User: The target is a TIGR03067 domain-containing protein from a Planctomycetales bacterium.

Target sequence: MLQGSWTLVSGEQDGVEIPAADLDEYHLTITGNRHLVQWAGAVLEGTHTIDESQTPIAIDSADSVGPFEGMSLKGIVELDGNQLNICFAAPGQPRPTEFTTRDNKATVLHRWKRQDQ

Starting nanobody, numbered sequentially along the chain: QVQLQESGGGLVEAGGSLRLSCLGSGLFSDLVIVGWFRQAPGKEREFVASIILRDGTTNYADSVKGRFTISRDNAKNTVYLQMSSLKPEDTAVYYCAGRDSLYRKVWGQGTQVTVSS

The two are predicted to dock like this:
């Protein structure tokens, strides 16, 4: 169940930890197959599809209102209680198989905590 | 590999104007959004302005609205911050930062703006 509002609590990109200052401005809202990401005063909308038949669960994400029309990001997702972990590879790269960026270039890992209403 | 380089900082009298540039190299076309941030000594880094590169949508912090204008020139891989009616409290190191389609963050090194009374 990915639905809800999420606050970024940690992450890494290309094997490097995301600075704490960047986490405070990064919010994710998921409604059905649509998502909204807030950063720097902007709201960035996208859509995604989930394939639960895969292990880890696969997610494909596309930015429906951003500048990269038609781009699809291949990723994996896991939900552990109120924690949502999502790992994406850059366009043109294979889907990640583990929730880490340490051995993978051009990947991002975000760890989200469900926001109380 | 995206790299961002700020320029245009300097010393300016209160009430004056200054234009900052954020020049991108490498994968600049992969950026979704570019923002300007600033940090004064002893203060937390704060959001100033942002622009979505594809459609030009802008956002501003309340403290600069009406005085600062963010713009882009995608052909030159450059985002500008036009600052007018400058005040001593605008004194800070100004950073540009961007996020790509994976929302990976890239920072510049910063440029000092000093507004004298």
């Amino acid at each position: 169940m990915l639905q809800g509002s999420w606050t970024l609590v940690s992450g890494e990109q290309d094997g490097v930890e995301i600075p704490a200052a960047d986490l405070d401005e990064y919010h994710l809202t998921i409604t059905g197959n649509r998502h909204l990401v807030q950063w720097a005063g902007a709201v960035l909308e996208g859509t995604h599809t989930i394939d639960e038949s895969q292990t880890p669960i696969a997610i494909d994400s596309a930015d429906s209102v951003g500048p990269f029309e038609g781009m699809s990001l291949k990723g994996i997702v896991e939900l552990d209680g109120n924690q949502l972990n999502i790992c994406f590879a850059a366009p043109g790269q294979p889907r990640p198989t583990e929730f880490t960026t340490r051995d993978n270039k051009a990947t991002v890992l975000h760890r989200w905590k469900r926001q109380d209403q | 590999q995206v790299q961002l380089q700020e320029s245009g900082g300097g010393l300016v009298e209160a009430g004056g104007s200054l234009r900052l540039s954020c020049l991108g190299s490498g994968l600049f076309s992969d950026l979704v959004i570019v923002g300007w941030f600033r940090q004064a000594p002893g203060k937390e880094r704060e959001f100033v302005a942002s622009i979505i590169l594809r459609d030009g949508t802008t956002n501003y912090a309340d403290s600069v609205k009406g005085r600062f204008t963010i713009s882009r020139d995608n052909a030159k891989n450059t985002v500008y911050l036009q600052m007018s009616s400058l005040k001593p409290e605008d004194t800070a190191v100004y950073y540009c930062a961007g996020r790509d389609s994976l929302y990976r963050k890239v920072w510049g090194q910063g440029t000092q703006v000093t507004v004298s009374s």

Model: All structures and binding outcomes here are predictions drawn from modeled interfaces, not measurements.

User: What does L31F+S101G do to the nanobody?

Model: It is predicted to be advantageous and becomes the best design so far. CDR1 position 31 only grazes target P67 either way. In CDR3, G101 gives up serine's packing against target F68, while binder L102 gains that contact and Y103 reaches target V37. Glycine may let the loop settle closer, though the mutations' effects aren't separated.

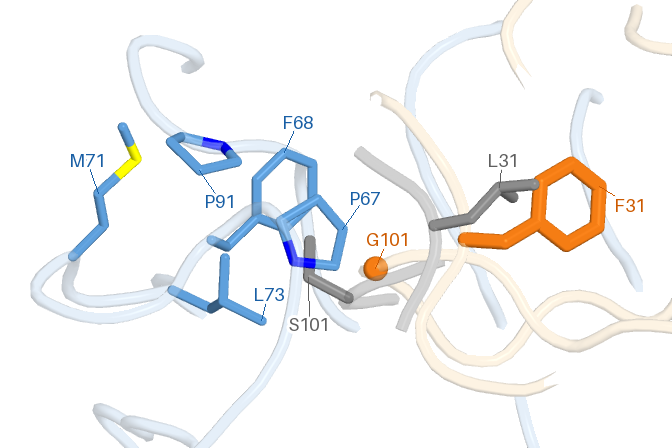
L31F+S101G near target P67, F68 and L73, with old side chains gray, new ones orange and target residues blue. These views use one predicted model apiece and draw its polar contacts as dashes; the description keeps to bonds found in a majority of the models.

User: What about D30E+G35L+L102H?

Model: A large predicted loss, with no reliable binding mode. Binder L102 sat against target F68, L73, A90, T107 and V108, a mostly hydrophobic patch that may disfavor polar histidine. The CDR1 mutations, beside target P67 and W39, could also contribute.

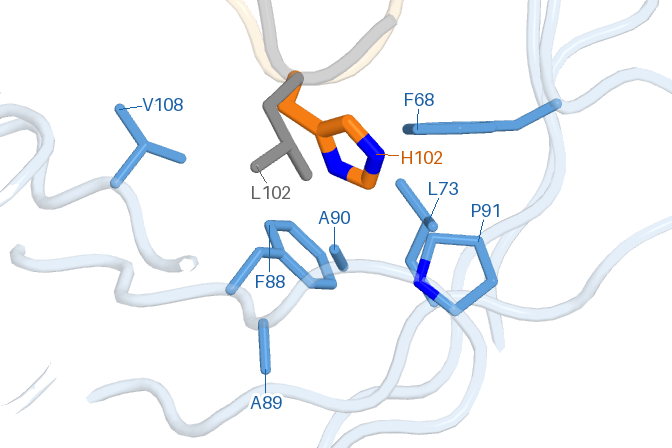
L102H near target F68, L73, A90 and V108.

User: And L102I alone?

Model: It is expected to reduce affinity sharply, and the complex can't be modeled confidently. Isoleucine is hydrophobic too but branches nearer the backbone, so shape probably matters in this version of CDR3.

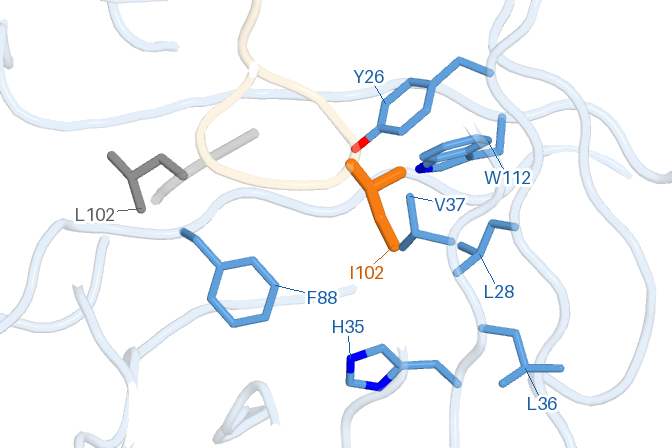
L102I with target Y26, V37 and F88.

User: How does Y103P fare?

Model: It is predicted to be severely damaging, leaving the placement uncertain. The binder's tyrosine lay against target Y26, V37 and L44 and hydrogen-bonded to D63. Proline offers neither the aromatic ring nor the hydroxyl, and it constrains the backbone.

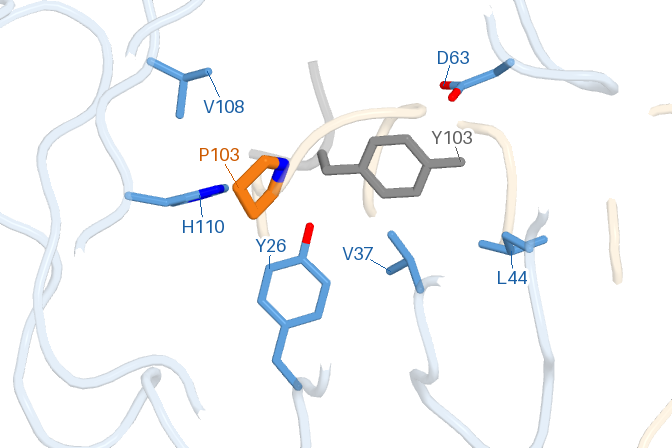
Y103P near target Y26, V37, L44 and D63.

User: What happens with R99K+L102H?

Model: This candidate is a much poorer predicted binder, without a dependable pose. Lysine keeps the charge but lacks arginine's flat tip for packing against target Y26 and W39. Histidine again enters the hydrophobic patch, so either mutation could be responsible.

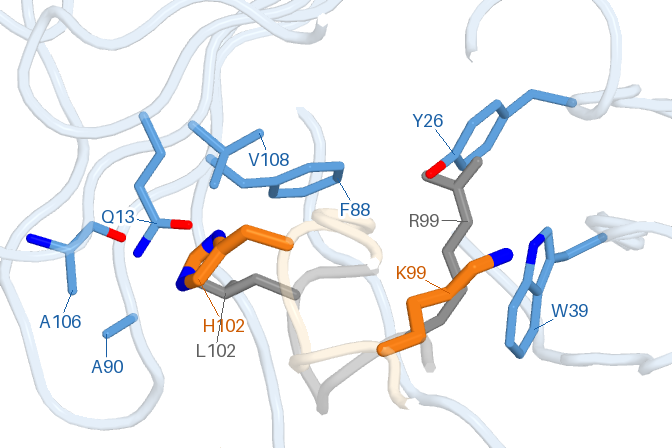
R99K+L102H near target Y26, W39, F88 and V108.

User: And I52L+G98D?

Model: The pair is predicted to be strongly deleterious, and no convincing complex emerges. CDR2's I52 rested on target L44, while G98 skimmed target W39. Aspartate may crowd that ring, but leucine's share is unknown.

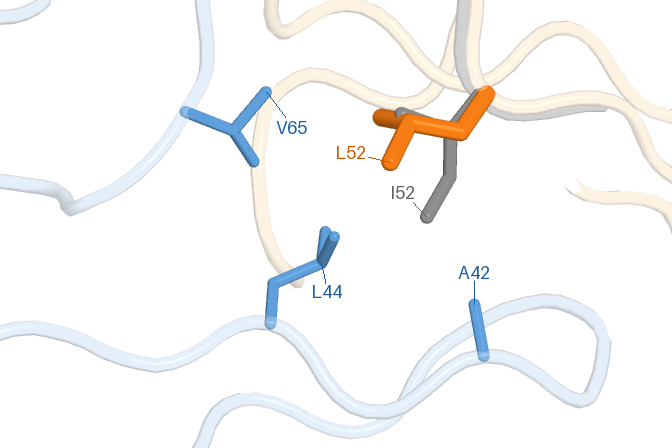
I52L near target A42, L44 and V65.

User: What does S50N do?

Model: It brings a predicted loss. In CDR2, serine packed against target A40 and hydrogen-bonded to its backbone, whereas asparagine hardly reaches it. Binder A97 also leaves target W39, and a new hydrogen bond from R99 to target Y26 doesn't compensate. Serine's short reach seems to suit this spot.

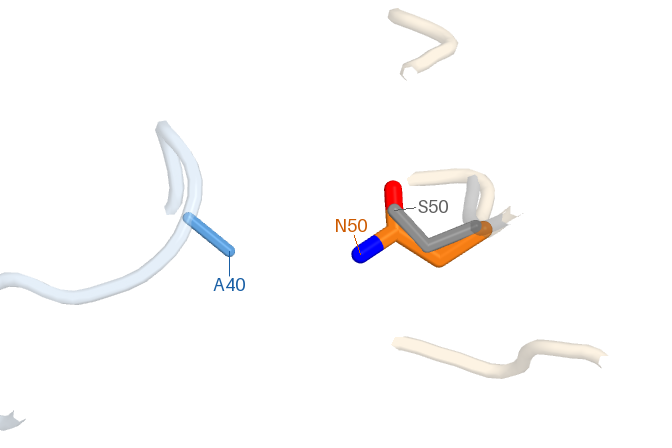
S50N beside target A40.

User: How about D30M+I52T+L102F?

Model: Expected affinity falls steeply, with no trustworthy pose. Threonine offers target L44 less hydrophobic surface, and phenylalanine may be too bulky between target L73 and V108. D30 had little contact, but blame can't be assigned.

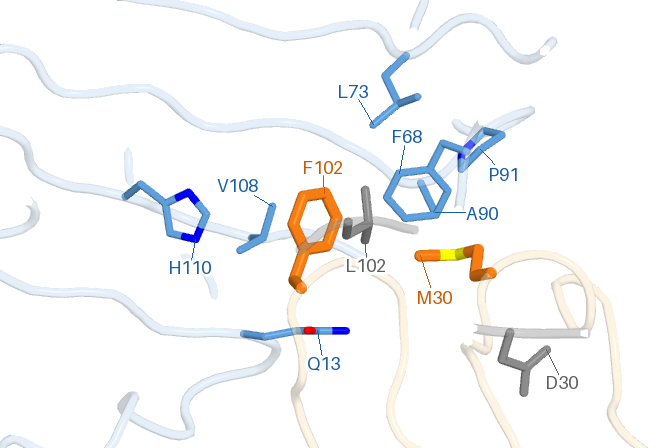
D30M+L102F with target F68, L73, A90 and V108.

User: What about I33S+G98Q?

Model: Another large predicted loss, with the binding mode unresolved. Serine removes the hydrophobic bulk that CDR1's I33 laid against target W39, and glutamine adds bulk beside the same ring. Either could disturb the fit.

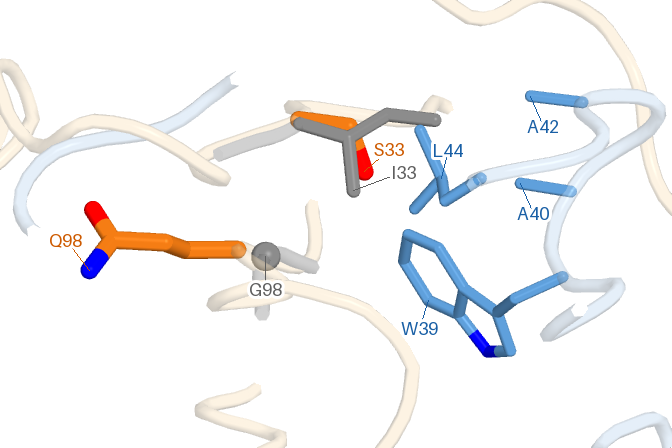
I33S+G98Q near target W39, A42 and L44.

User: And F31M+N59R?

Model: It is predicted to be neutral, so the best design so far stands. Methionine brushes target P67 as phenylalanine did, and arginine in CDR2 keeps asparagine's contact with target G41. Both positions seem permissive, although binder L102 loses target F68 and V108.

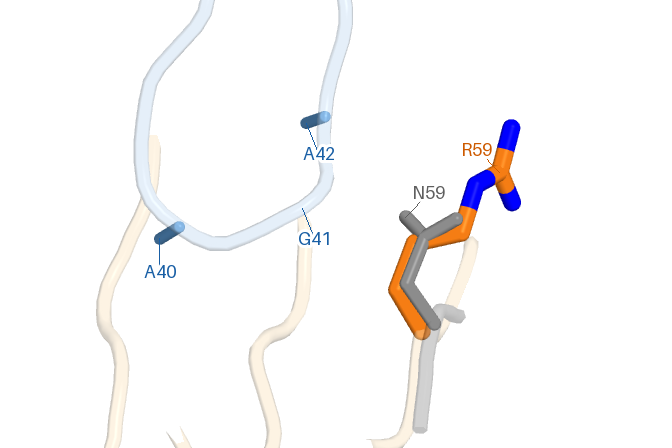
N59R beside target A40, G41 and A42.

User: What does G98R do?

Model: It is predicted to be highly damaging, leaving no credible pose. Glycine made only glancing contact with target W39, so its value probably lies in its small size or backbone flexibility. That fits the aspartate and glutamine candidates too.

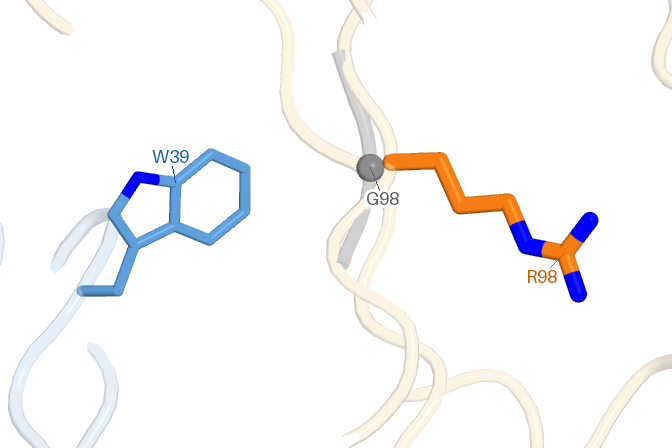
G98R beside target W39.

User: How does R99L fare?

Model: It is expected to enhance affinity and becomes the best design so far. Leucine keeps the packing against target Y26 and W39, and that tyrosine gains a backbone hydrogen bond with binder Y103 and packing from K105. A compact, uncharged side chain may suit these rings and let CDR3 approach.

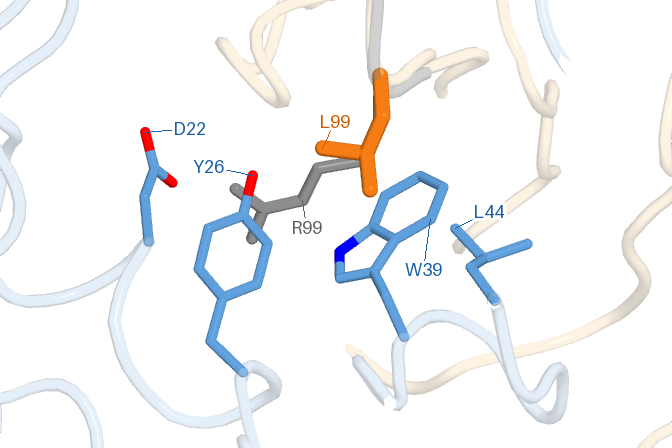
R99L near target Y26 and W39.

User: And reverting with G101S?

Model: That makes a poorer predicted binder. Serine packs against target P67 and F68, and binder V32 reaches target V65, but L102 loses F68. In this setting, glycine may leave leucine better seated.

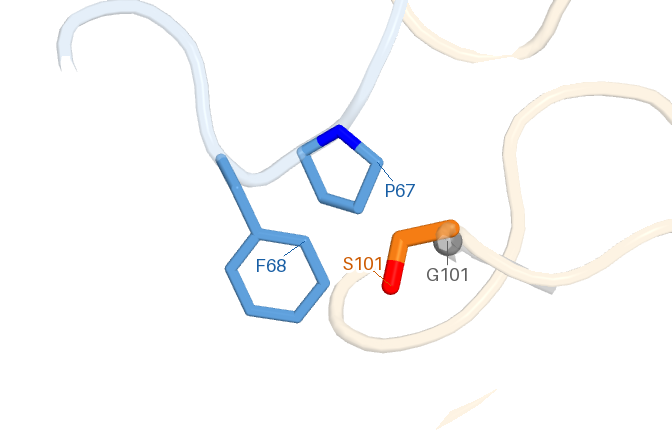
G101S beside target P67 and F68.

User: What about K105N?

Model: A large predicted loss, and the model can't place the binder with confidence. This CDR3 lysine made a backbone hydrogen bond with target Q13, bonded to D22's backbone and lay against Y26 and W39. The shorter asparagine probably can't span them all.

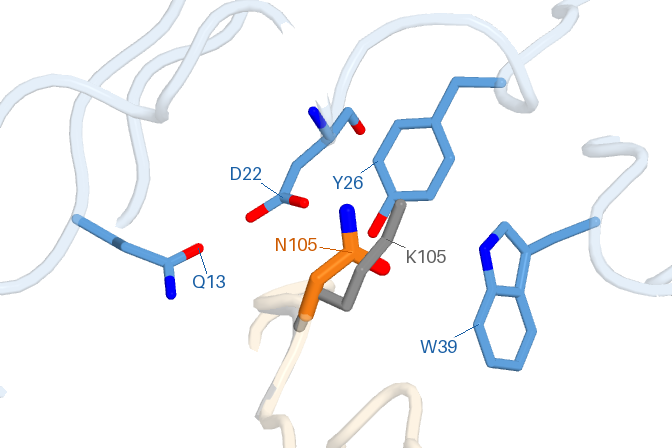
K105N near target Q13, D22, Y26 and W39.

User: What happens with G101S+L102I+K105N?

Model: The combination is predicted to be beneficial and becomes the best design so far, although each mutation alone was a predicted loss. S101 packs against target F68, while I102 releases F68, F88 and A89 but keeps L73, A90 and A106 through V108. N105 retains the bond with target Q13, gives up D22 and W39, and hydrogen-bonds to Y26.

The framework and other loops shift too: binder I33 gains target A42 and L44, V32 and I52 leave L44, and F37 trades target W39 for E25. The mutations seem to support a different fit together, so none earns the credit alone.

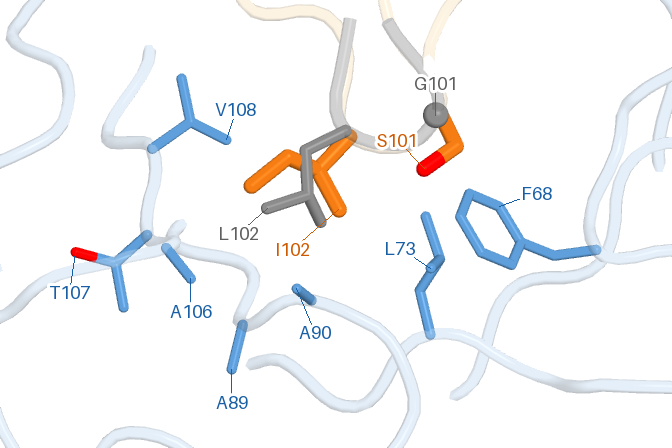
G101S+L102I near target F68, L73, A90 and V108.

User: And G98F+I102V?

Model: It is expected to reduce affinity greatly, with no reliable complex. Phenylalanine may crowd target W39, and valine may underfill the patch around target L73 and V108.

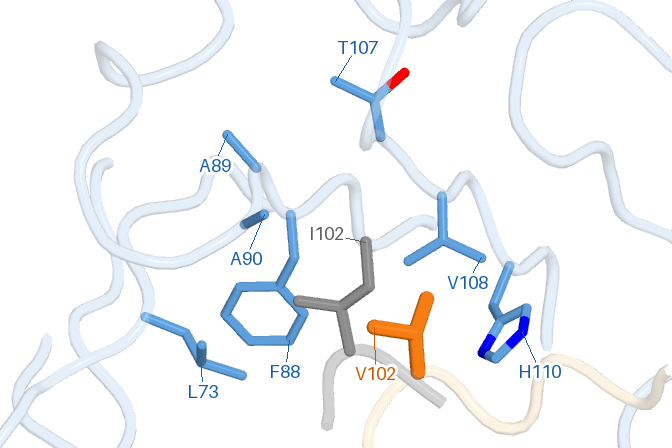
I102V near target L73, A90 and V108.

User: How about I33V+N105P?

Model: This is a far poorer predicted binder. Valine still meets target W39, A42 and L44. Proline keeps the Q13 bond and Y26 packing but loses the hydrogen bond to Y26. With contacts gained elsewhere, including binder F37 on target W39, these changes don't explain so large a drop.

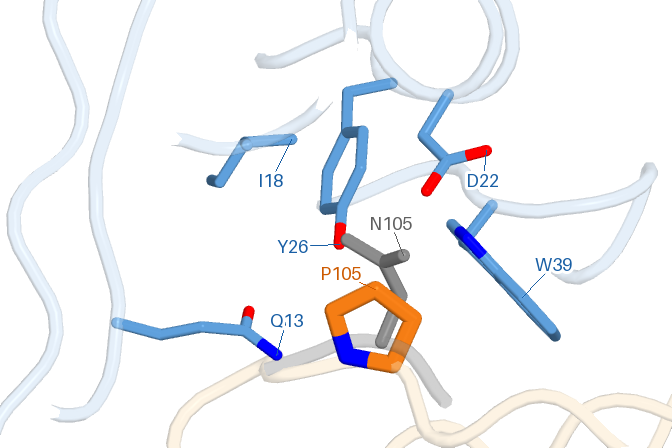
N105P near target Q13 and Y26.

User: What does G35S+R54Y+R104Y do?

Model: It is predicted to be very deleterious, and the pose is uncertain. Tyrosines can't replace the salt bridges from binder R54 to target E69 and from R104 to target D14. Serine also adds bulk near target W39, so the causes remain entangled.

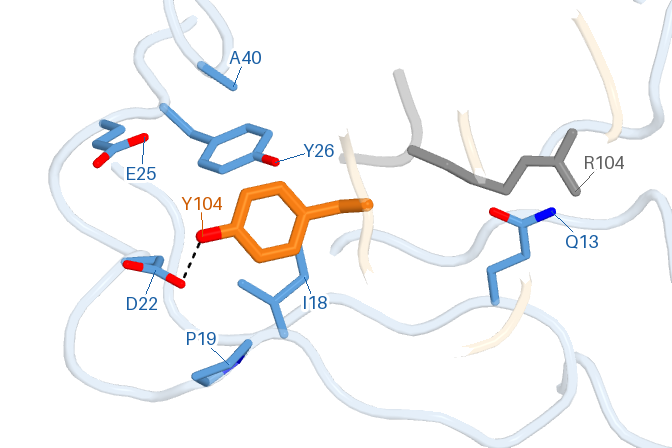
R104Y with target Q13, D22 and Y26.

User: Which design is best overall?

Model: The one carrying L31F+R99L+L102I+K105N, with serine restored at 101. It is a far better predicted binder than the start, with a confidently modeled interface.

Final sequence: QVQLQESGGGLVEAGGSLRLSCLGSGLFSDFVIVGWFRQAPGKEREFVASIILRDGTTNYADSVKGRFTISRDNAKNTVYLQMSSLKPEDTAVYYCAGLDSIYRNVWGQGTQVTVSS

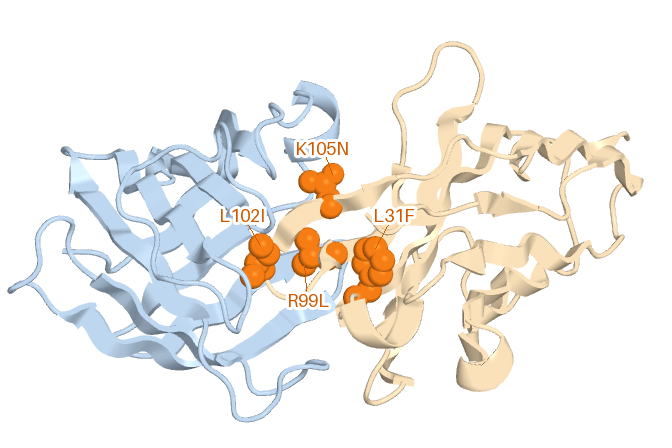
The final complex, with the target pale blue, the binder pale orange and side chains that differ from the start as orange spheres.

User: What does this target want from a binder?

Model: The predictions favor hydrophobic packing around target Y26 and W39, from binder L99 and I33, with glycine at 98. Position 102 favors an aliphatic side chain against target L73, A90 and V108, chosen together with its neighbors: leucine with G101 and K105, or isoleucine with S101 and N105.

They also favor tyrosine at 103 for target V37 and D63, and a small serine at 50 for target A40's backbone. The arginines at 54 and 104 pair with target E69 and D14, though neither is changed alone. Binder positions 31 and 59 look more forgiving.

The predictions argue against bulk at 98, asparagine at 50 and proline at 103. Less certainly, since these come only in combinations, they disfavor proline at 105 and histidine, phenylalanine or valine at 102.